A loop glycine, its backbone unshielded by any side chain, marks this site on a bacterial flavin reductase like domain-containing protein. The binder is a helical minibinder of 63 residues. All structures and effects described here come from computational prediction, not from measurement.

Target sequence: MRSLRDAFGQFATGVAVVTTATPDGDRAGVTVNSFTSVSLDPPLVLWCLSRRAPSAPVFLEAGRFAVNVLAAGQDHLSRRFAAPSPDKFAGVETRPLPGGLPALAGALASFACRTVTAHDGGDHIIFVGEVEHFHRSEGDPLVFHSGGYGMFSALPENPGIPPTPAAPVAPGSQRTPGTPRTSGSPRVPRAVRAPGRAGHREESGSTVFADRSHRPDQIRSRS

Starting binder: GLEELYDRGYDLVETTDLTEEETVDKLFDIYDEMVANGDVFSLDDLNEFLYDSIEAWYKKQAR

The two are predicted to dock like this:
């Protein structure tokens, strides 16, 4: 299995902390890199948890979870939630999501989810959740590759011009709507598709996702 | 490799008298050193190494 582990490690990923709270008020959190989107309509995500993880019964009982996608400056949170401790949340700034779910302050994105199902995945449990609420901030992602933490670096647009060194990522910073957009590649107009955003909710605290991506809860504006 | 990682973790647990928090910190030091020297691990390997080593630490405390 050593060779298989090495091969899996070639697939670079982001890093997420998945959190939950039980009705009894107990909280759990675990660092994973198995998060992926599944569907925009309905809005589904998945992540995998080792059956050996002590938090597995907590995630199964809670019936809900939050995915906190870590920013480049949050490798300390990745380490904190990867290791056992009496209280992983001690000293950690959290914000409440619907259902009492603890979101980690400064995360690049957070997804509050209802557990739809938990599938057998061999030595892991595959959790599928339906996204009920999400928040997104600007920033660079924390990356994991072959056992080490790293940062994202975009490919140069002009190979003859050296890339500008990346600015330090402020831990916990969030960017507000209205950040000026660059005119990156306006020469390819976005195709105007018939659908607006489907299933969009204008709940307080919800952030409208404004990229070209298709999302069931966010893909159509009824406006 | 993974066998060496576990051997070093158990050696740390058996040969030192550290608190749980100090032990976790030293386990990360071992991991980071091995990655810096070219070993490749998954994030699951790191999680399991930390939990298995701390379980050994708890068993030592009970002796």
């Amino acid at each position: 299995m050593r060779s298989l582990r090495d091969a899996f490690g070639q697939f670079a990923t982001g890093v997420a902390v998945v959190t939950t709270a039980t009705p009894d008020g107990d909280r759990a959190g675990v660092t994973v890199n198995s998060f992926t989107s599944v569907s925009l309509d309905p809005p589904l995500v998945l992540w995998c948890l080792s059956r050996r993880a002590p938090s597995a019964p907590v995630f199964l009982e809670a019936g809900r979870f939050a995915v906190n996608v870590l920013a480049a400056g949050q490798d300390h949170l990745s380490r904190r939630f990867a290791a056992p401790s009496p209280d992983k949340f001690a000293g950690v700034e959290t914000r409440p999501l619907p259902g009492g779910l603890p979101a980690l302050a400064g995360a690049l994105a957070s997804f509050a989810c209802r557990t739809v199902t938990a599938h057998d995945g061999g030595d892991h449990i595959i959790f599928v959740g339906e996204v009920e609420h999400f928040h997104r901030s600007e920033g660079d992602p924390l990356v994991f590759h072959s056992g080490g933490y790293g940062m994202f670096s975009a490919l140069p647009e002009n190979p003859g011009i050296p890339p500008t060194p990346a600015a330090p990522v402020a831990p916990g910073s969030q960017r507000t709507p209205g950040t000026p957009r660059t005119s990156g590649s306006p020469r390819v107009p976005r195709a105007v598709r018939a659908p607006g955003r489907a299933g969009h909710r204008e709940e307080s605290g919800s952030t409208v996702f404004a990229d070209r991506s298709h999302r069931p809860d966010q893909i159509r504006s009824r406006s | 490799g993974l066998e060496e990682l576990y051997d070093r973790g158990y050696d740390l647990v058996e040969t030192t008298d550290l608190t749980e928090e100090e032990t976790v910190d030293k386990l990360f030091d071992i991991y980071d050193e091995m990655v810096a020297n070219g070993d490749v691990f998954s994030l699951d390997d790191l999680n399991e190494f930390l939990y298995d080593s701390i379980e050994a630490w708890y068993k030592k405390q009970a002796r």

Round 1 makes V35R, D44S and D45E. Binder Val35 rests on target Gly147, Asp44 hydrogen-bonds to target His124, and Asp45 forms a salt bridge with target Arg5. The variant is predicted to bind worse and is dropped. Arg35 bonds to the Gly147 backbone and Glu45 keeps the bridge, but Ser44 loses the histidine bond, a possible cause.

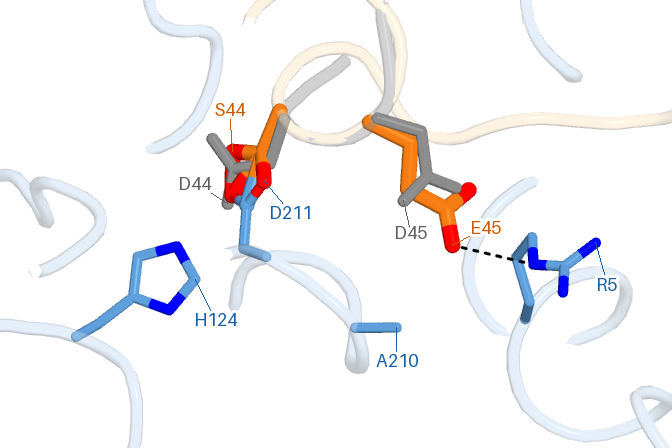
D45E and D44S near target Arg5, His124 and Asp211, with the old binder laid onto the new pose (old side chains gray, new orange, target blue). Each close-up shows one of several predicted models, with close polar atoms joined by dashes; the text follows the consensus of the predictions, so the two can differ.

Round 2 tries G1Q, V24W and D45A. Gly1 grazes target Arg2, Val24 grazes target Ala83 and Pro84, and Asp45 pairs with target Arg5. The modelled interaction gets much weaker. No reliable pose emerges, so crowding by tryptophan and loss of the charge pair are only conjectures.

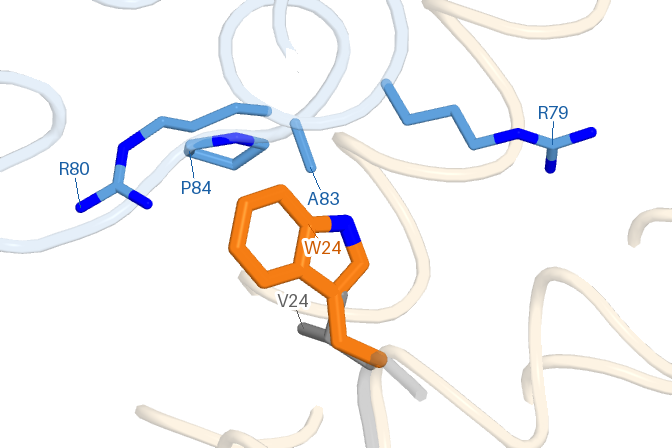
V24W beside target Arg79, Arg80, Ala83 and Pro84.

Round 3 combines L2D, N47Q and I54Y. Leu2 brushes target Arg5, Asn47 bonds to the backbone of target Thr31 and touches Ala82, and Ile54 lies against target Pro84. Predicted binding is essentially unchanged, and the starting design stays. Asp2 gains a salt bridge to Arg5 while the other two keep their partners; individual effects may be small or may cancel.

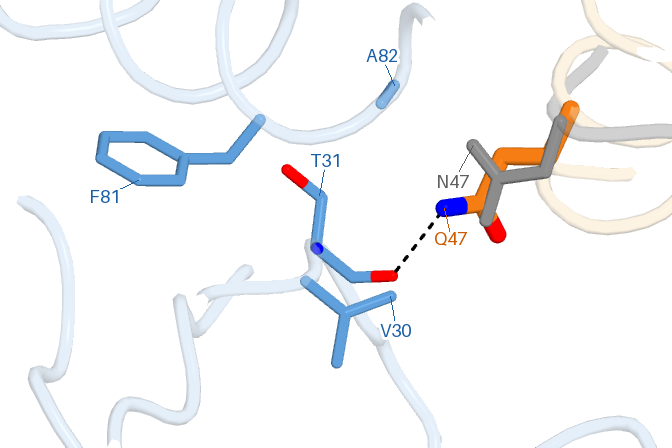
N47Q with target Val30, Thr31, Phe81 and Ala82.

Round 4 introduces E48Y and Y51W. Glu48 pairs with target Arg52, while Tyr51 touches target Pro54 and Pro84 and hydrogen-bonds to Lys88. The variant is predicted to bind better and becomes the best design so far. Tyr48 bonds to target Ser50 and lies against Arg52. Trp51 spans target Ser50, Arg52, Ala53 and both prolines, and bonds to the Ala82 backbone. Broader aromatic coverage of these loops probably outweighs the lost polar contacts, though neither substitution is tested alone.

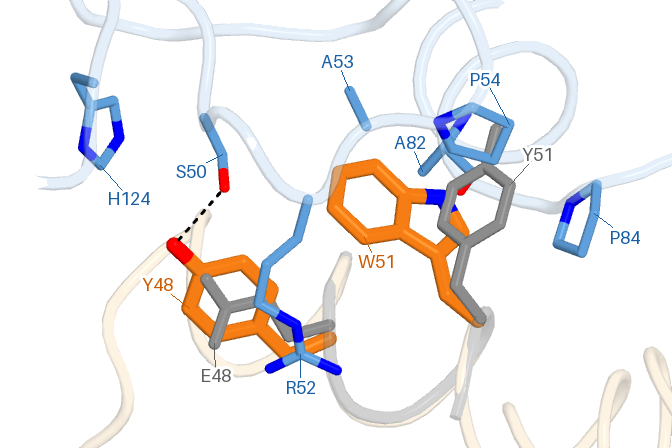
E48Y and Y51W among target Ser50, Arg52, Pro54, Ala82 and Pro84.

Round 5 makes E20M and I54V, at residues touching target Pro86 and Pro84, respectively. The pair is predicted to diminish binding sharply. The binder cannot be placed with confidence, leaving no contacts to explain the result.

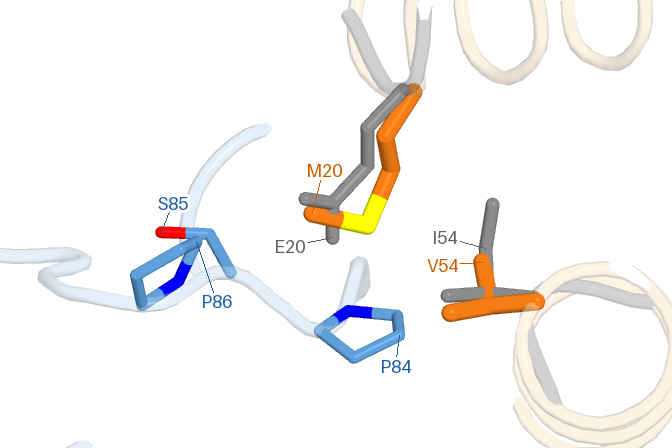
E20M and I54V by target Pro84, Ser85 and Pro86, with the variant laid onto the earlier pose.

Round 6 tests E20V, F28N and L46A. Glu20 meets target Pro86, Phe28 leans on target Arg79, and Leu46 skims target Tyr149. The modelled interaction becomes far weaker. Val20 and Ala46 lack steady contacts and Asn28 hardly reaches Arg79, suggesting a combined loss of packing.

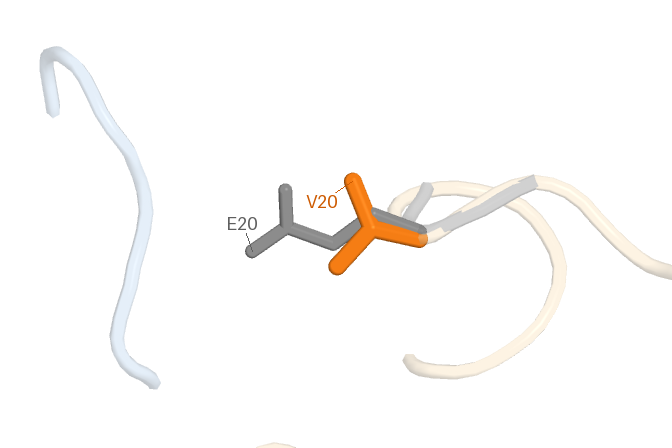
E20V, with the old binder laid onto the new pose and no target residue close enough to draw.

Round 7 makes E21A, at a binder position without steady target contact. Predicted binding holds about level, and the substitution is not kept. Ala21 also makes no lasting contact, which likely explains the indifference.

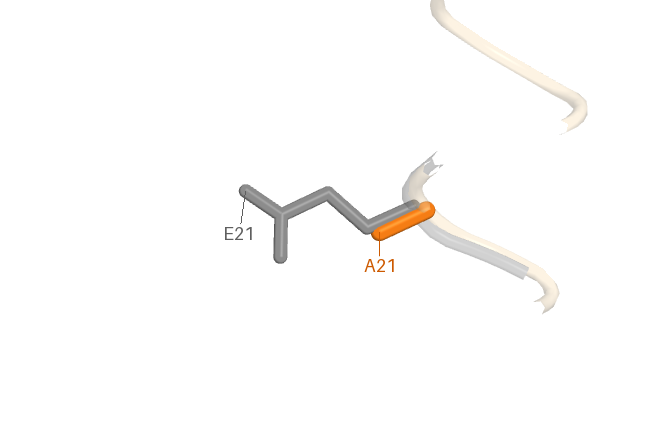
E21A, with no target residue near enough to show.

Round 8 brings Y31Q, F41K and I54S. Tyr31 and the Phe41 backbone both hydrogen-bond to target Gly147, and Ile54 covers target Pro84. This design is predicted to bind far worse. Its pose is uncertain; replacing large hydrophobic groups with polar ones may undermine the interface or the binder's own fold.

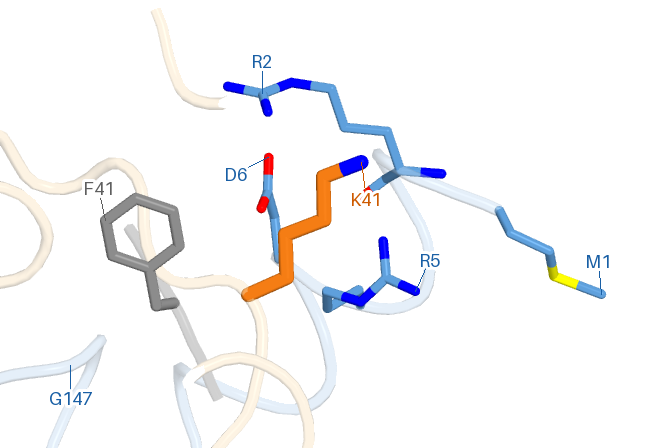
F41K near target Arg5, Asp6 and Gly147, with the variant laid onto the earlier pose.

Round 9 pairs V35A with W51R. Val35 touches target Gly147, and Trp51 bridges the target loops bearing Pro54 and Pro84. The modelled interaction weakens greatly. Ala35 scarcely reaches the glycine. Arg51 bonds to the backbone of target Arg52 but sits near its positive charge and abandons Pro84, so repulsion and lost packing may both contribute.

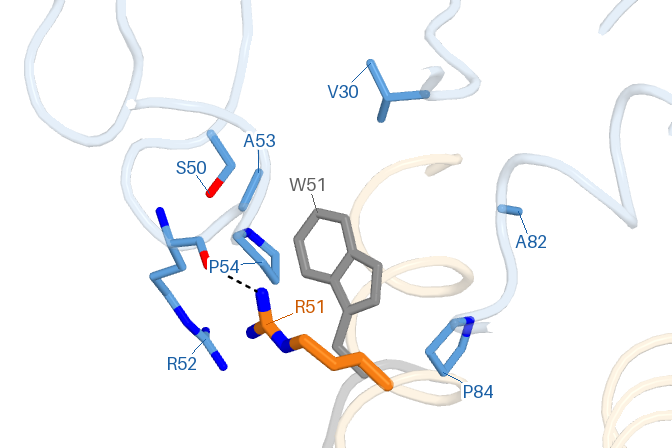
W51R among target Ser50, Arg52, Pro54 and Pro84.

Round 10 tests N47Q alone, where Asn47 bonds to the backbone of target Thr31. The substitution is predicted to boost binding and is carried forward. Gln47 keeps that bond and also reaches target Ala82, although binder Trp51 loses its bond there as the pose shifts. The extra methylene probably improves the fit, a benefit perhaps masked in round 3 by the accompanying substitutions or different neighbours.

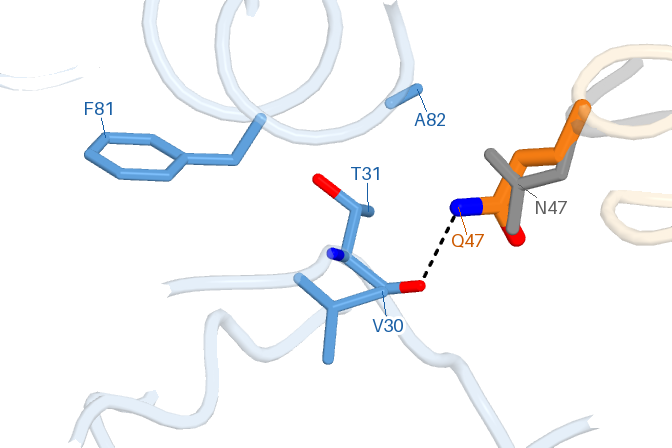
N47Q beside target Val30, Thr31, Phe81 and Ala82.

Round 11 isolates I54V, at the contact with target Pro84. The modelled interaction is much the same, and isoleucine stays. Valine still meets the proline. This points to E20M as the likelier liability in round 5, though the background has since changed.

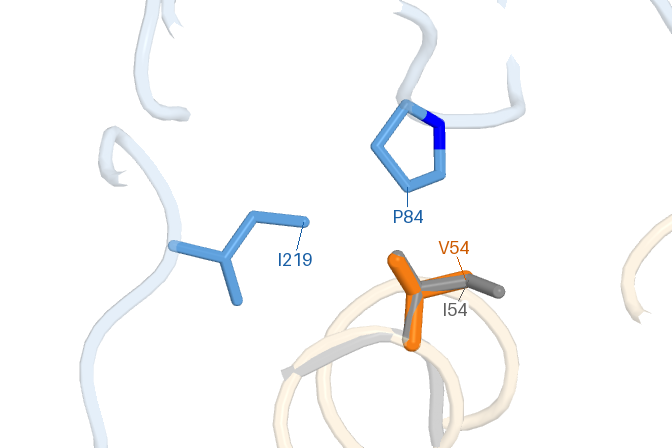
I54V with target Pro84 and Ile219.

Round 12 makes V24A and V40I. Val24 lightly touches target Ala83 and Pro84, and Val40 rests on target Asp6 and Ser146. The variant is predicted to bind worse. Ile40 keeps the same partners while Ala24 loses its marginal contacts, changes too modest to explain the outcome clearly.

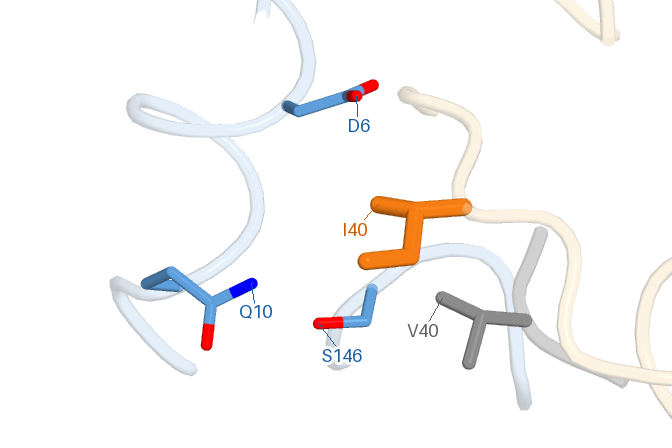
V40I near target Asp6, Gln10 and Ser146.

Round 13 combines D32N, D39N and L43V. Asp32 pairs with target Arg79, Asp39 grazes target Ser146, and Leu43 nestles among target Thr31, Val32, Asn33 and Phe144. Together they are predicted to diminish binding greatly. The salt bridge disappears and the shorter Val43 no longer reaches Thr31 or Val32; either loss could be responsible.

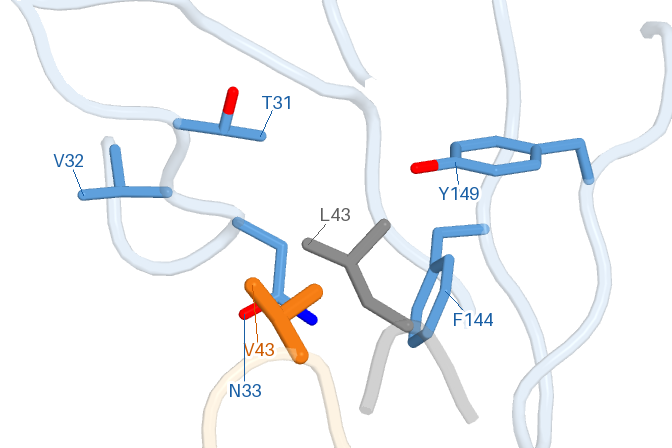
L43V among target Thr31, Val32, Asn33, Phe144 and Tyr149.

Round 14 introduces V40T, S42L and L46M. Val40 contacts target Asp6 and Ser146, Ser42 just reaches target Arg5 and Phe144, and Leu46 skims target Tyr149. The modelled interaction gets stronger, and all three join the best design so far. Leu42 settles against target Arg5 and Phe8, Thr40 retains Ser146, and Met46 stays peripheral. Binder Phe41 adds a backbone hydrogen bond to Ser146. The new hydrophobic packing is a plausible contributor, but credit cannot be divided.

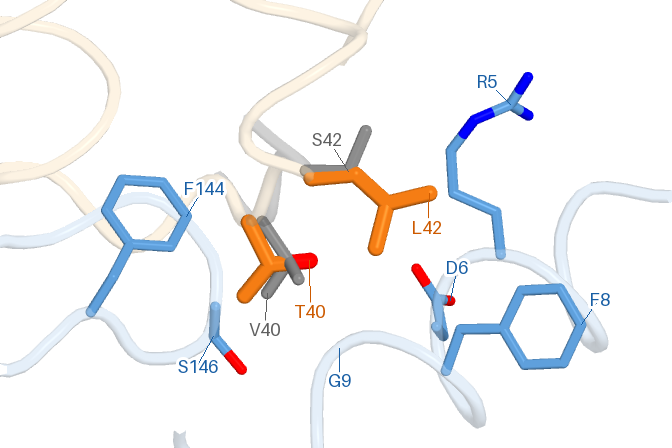
V40T and S42L near target Arg5, Asp6, Phe8, Phe144 and Ser146.

Round 15 tries Q47F, replacing the glutamine that bonds to target Thr31 and touches Ala82. The resulting design is predicted to bind worse. Phe47 contacts target Ala53 and Ala82 but cannot supply the hydrogen bond. Its bulk also seems to displace binder Trp51, which leaves target Ser50, Arg52 and Ala53.

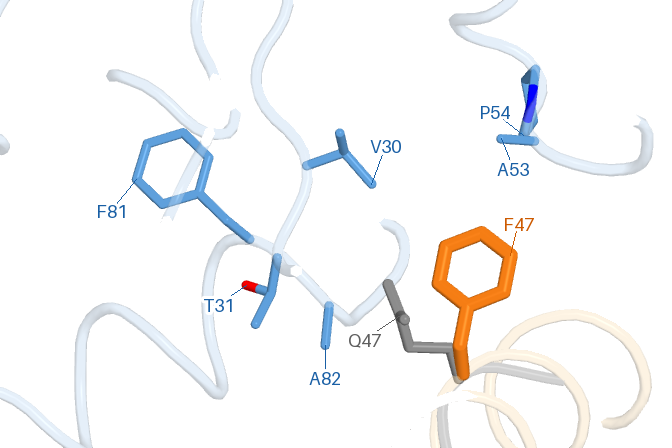
Q47F among target Thr31, Ala53, Pro54 and Ala82.

Round 16 makes F41Y and L50Y. The Phe41 backbone bonds to target Ser146 and Gly147, and Leu50 covers target Ala82 and Ala83. The modelled interaction gets weaker. Both tyrosines preserve these contacts, so the cause is not evident.

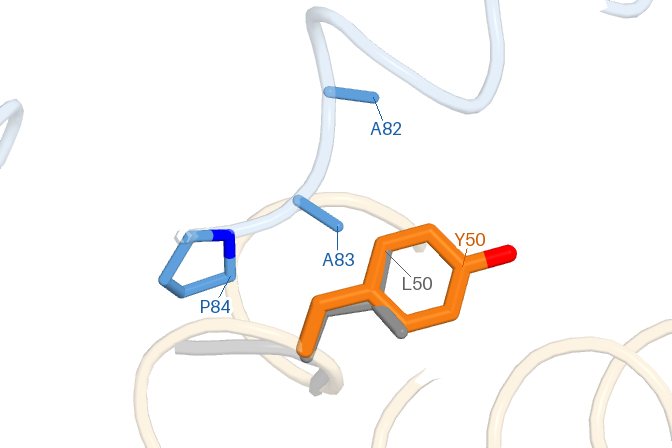
L50Y beside target Ala82, Ala83 and Pro84.

Round 17 tests Y31E, where the tyrosine lies against target Gly147 and bonds to its backbone. This single substitution is predicted to diminish binding severely. Glu31 holds no steady target contact, presumably because it lacks both the ring that covers the glycine and the reach of the hydroxyl.

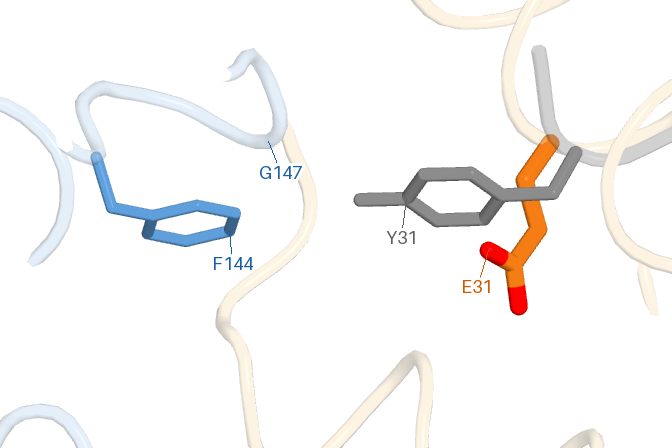
Y31E near target Phe144 and Gly147.

The best design overall comes from round 14. It carries V40T, S42L, L46M, N47Q, E48Y and Y51W, and is predicted to bind far better than the start.

Final binder: GLEELYDRGYDLVETTDLTEEETVDKLFDIYDEMVANGDTFLLDDMQYFLWDSIEAWYKKQAR

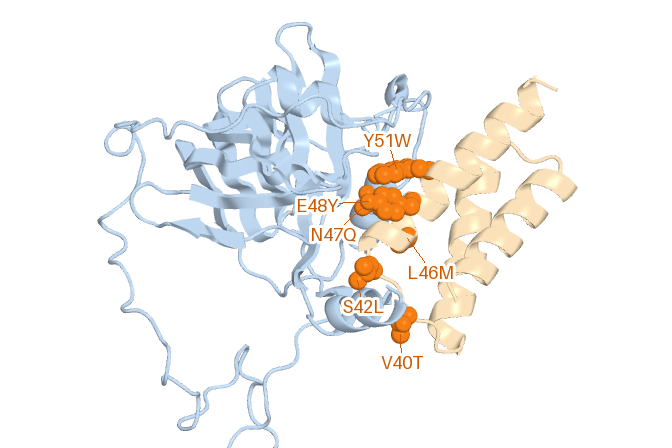
The whole final complex, with the target pale blue, the binder pale orange and side chains that differ from the start as orange spheres.

The predictions favor a binder that combines hydrogen bonds to this target's backbone with close packing. Single substitutions most clearly support binder Tyr31 against target Gly147, and binder Gln47 between target Thr31 and Ala82. Grouped substitutions support aromatics at binder positions 48 and 51 across the target's Ser50 to Pro54 segment, leucine at 42 against target Phe8, and leucine at 43 against target Thr31 and Val32. With less certainty, they favor keeping binder Glu20, Phe28, and the acids facing target Arg5, Arg79 and His124. Binder position 54 accepts isoleucine or valine. The predictions disfavor an acid at 31, a bulky nonpolar ring at 47, positive charge near target Arg52, and shorter side chains at 28 or 43.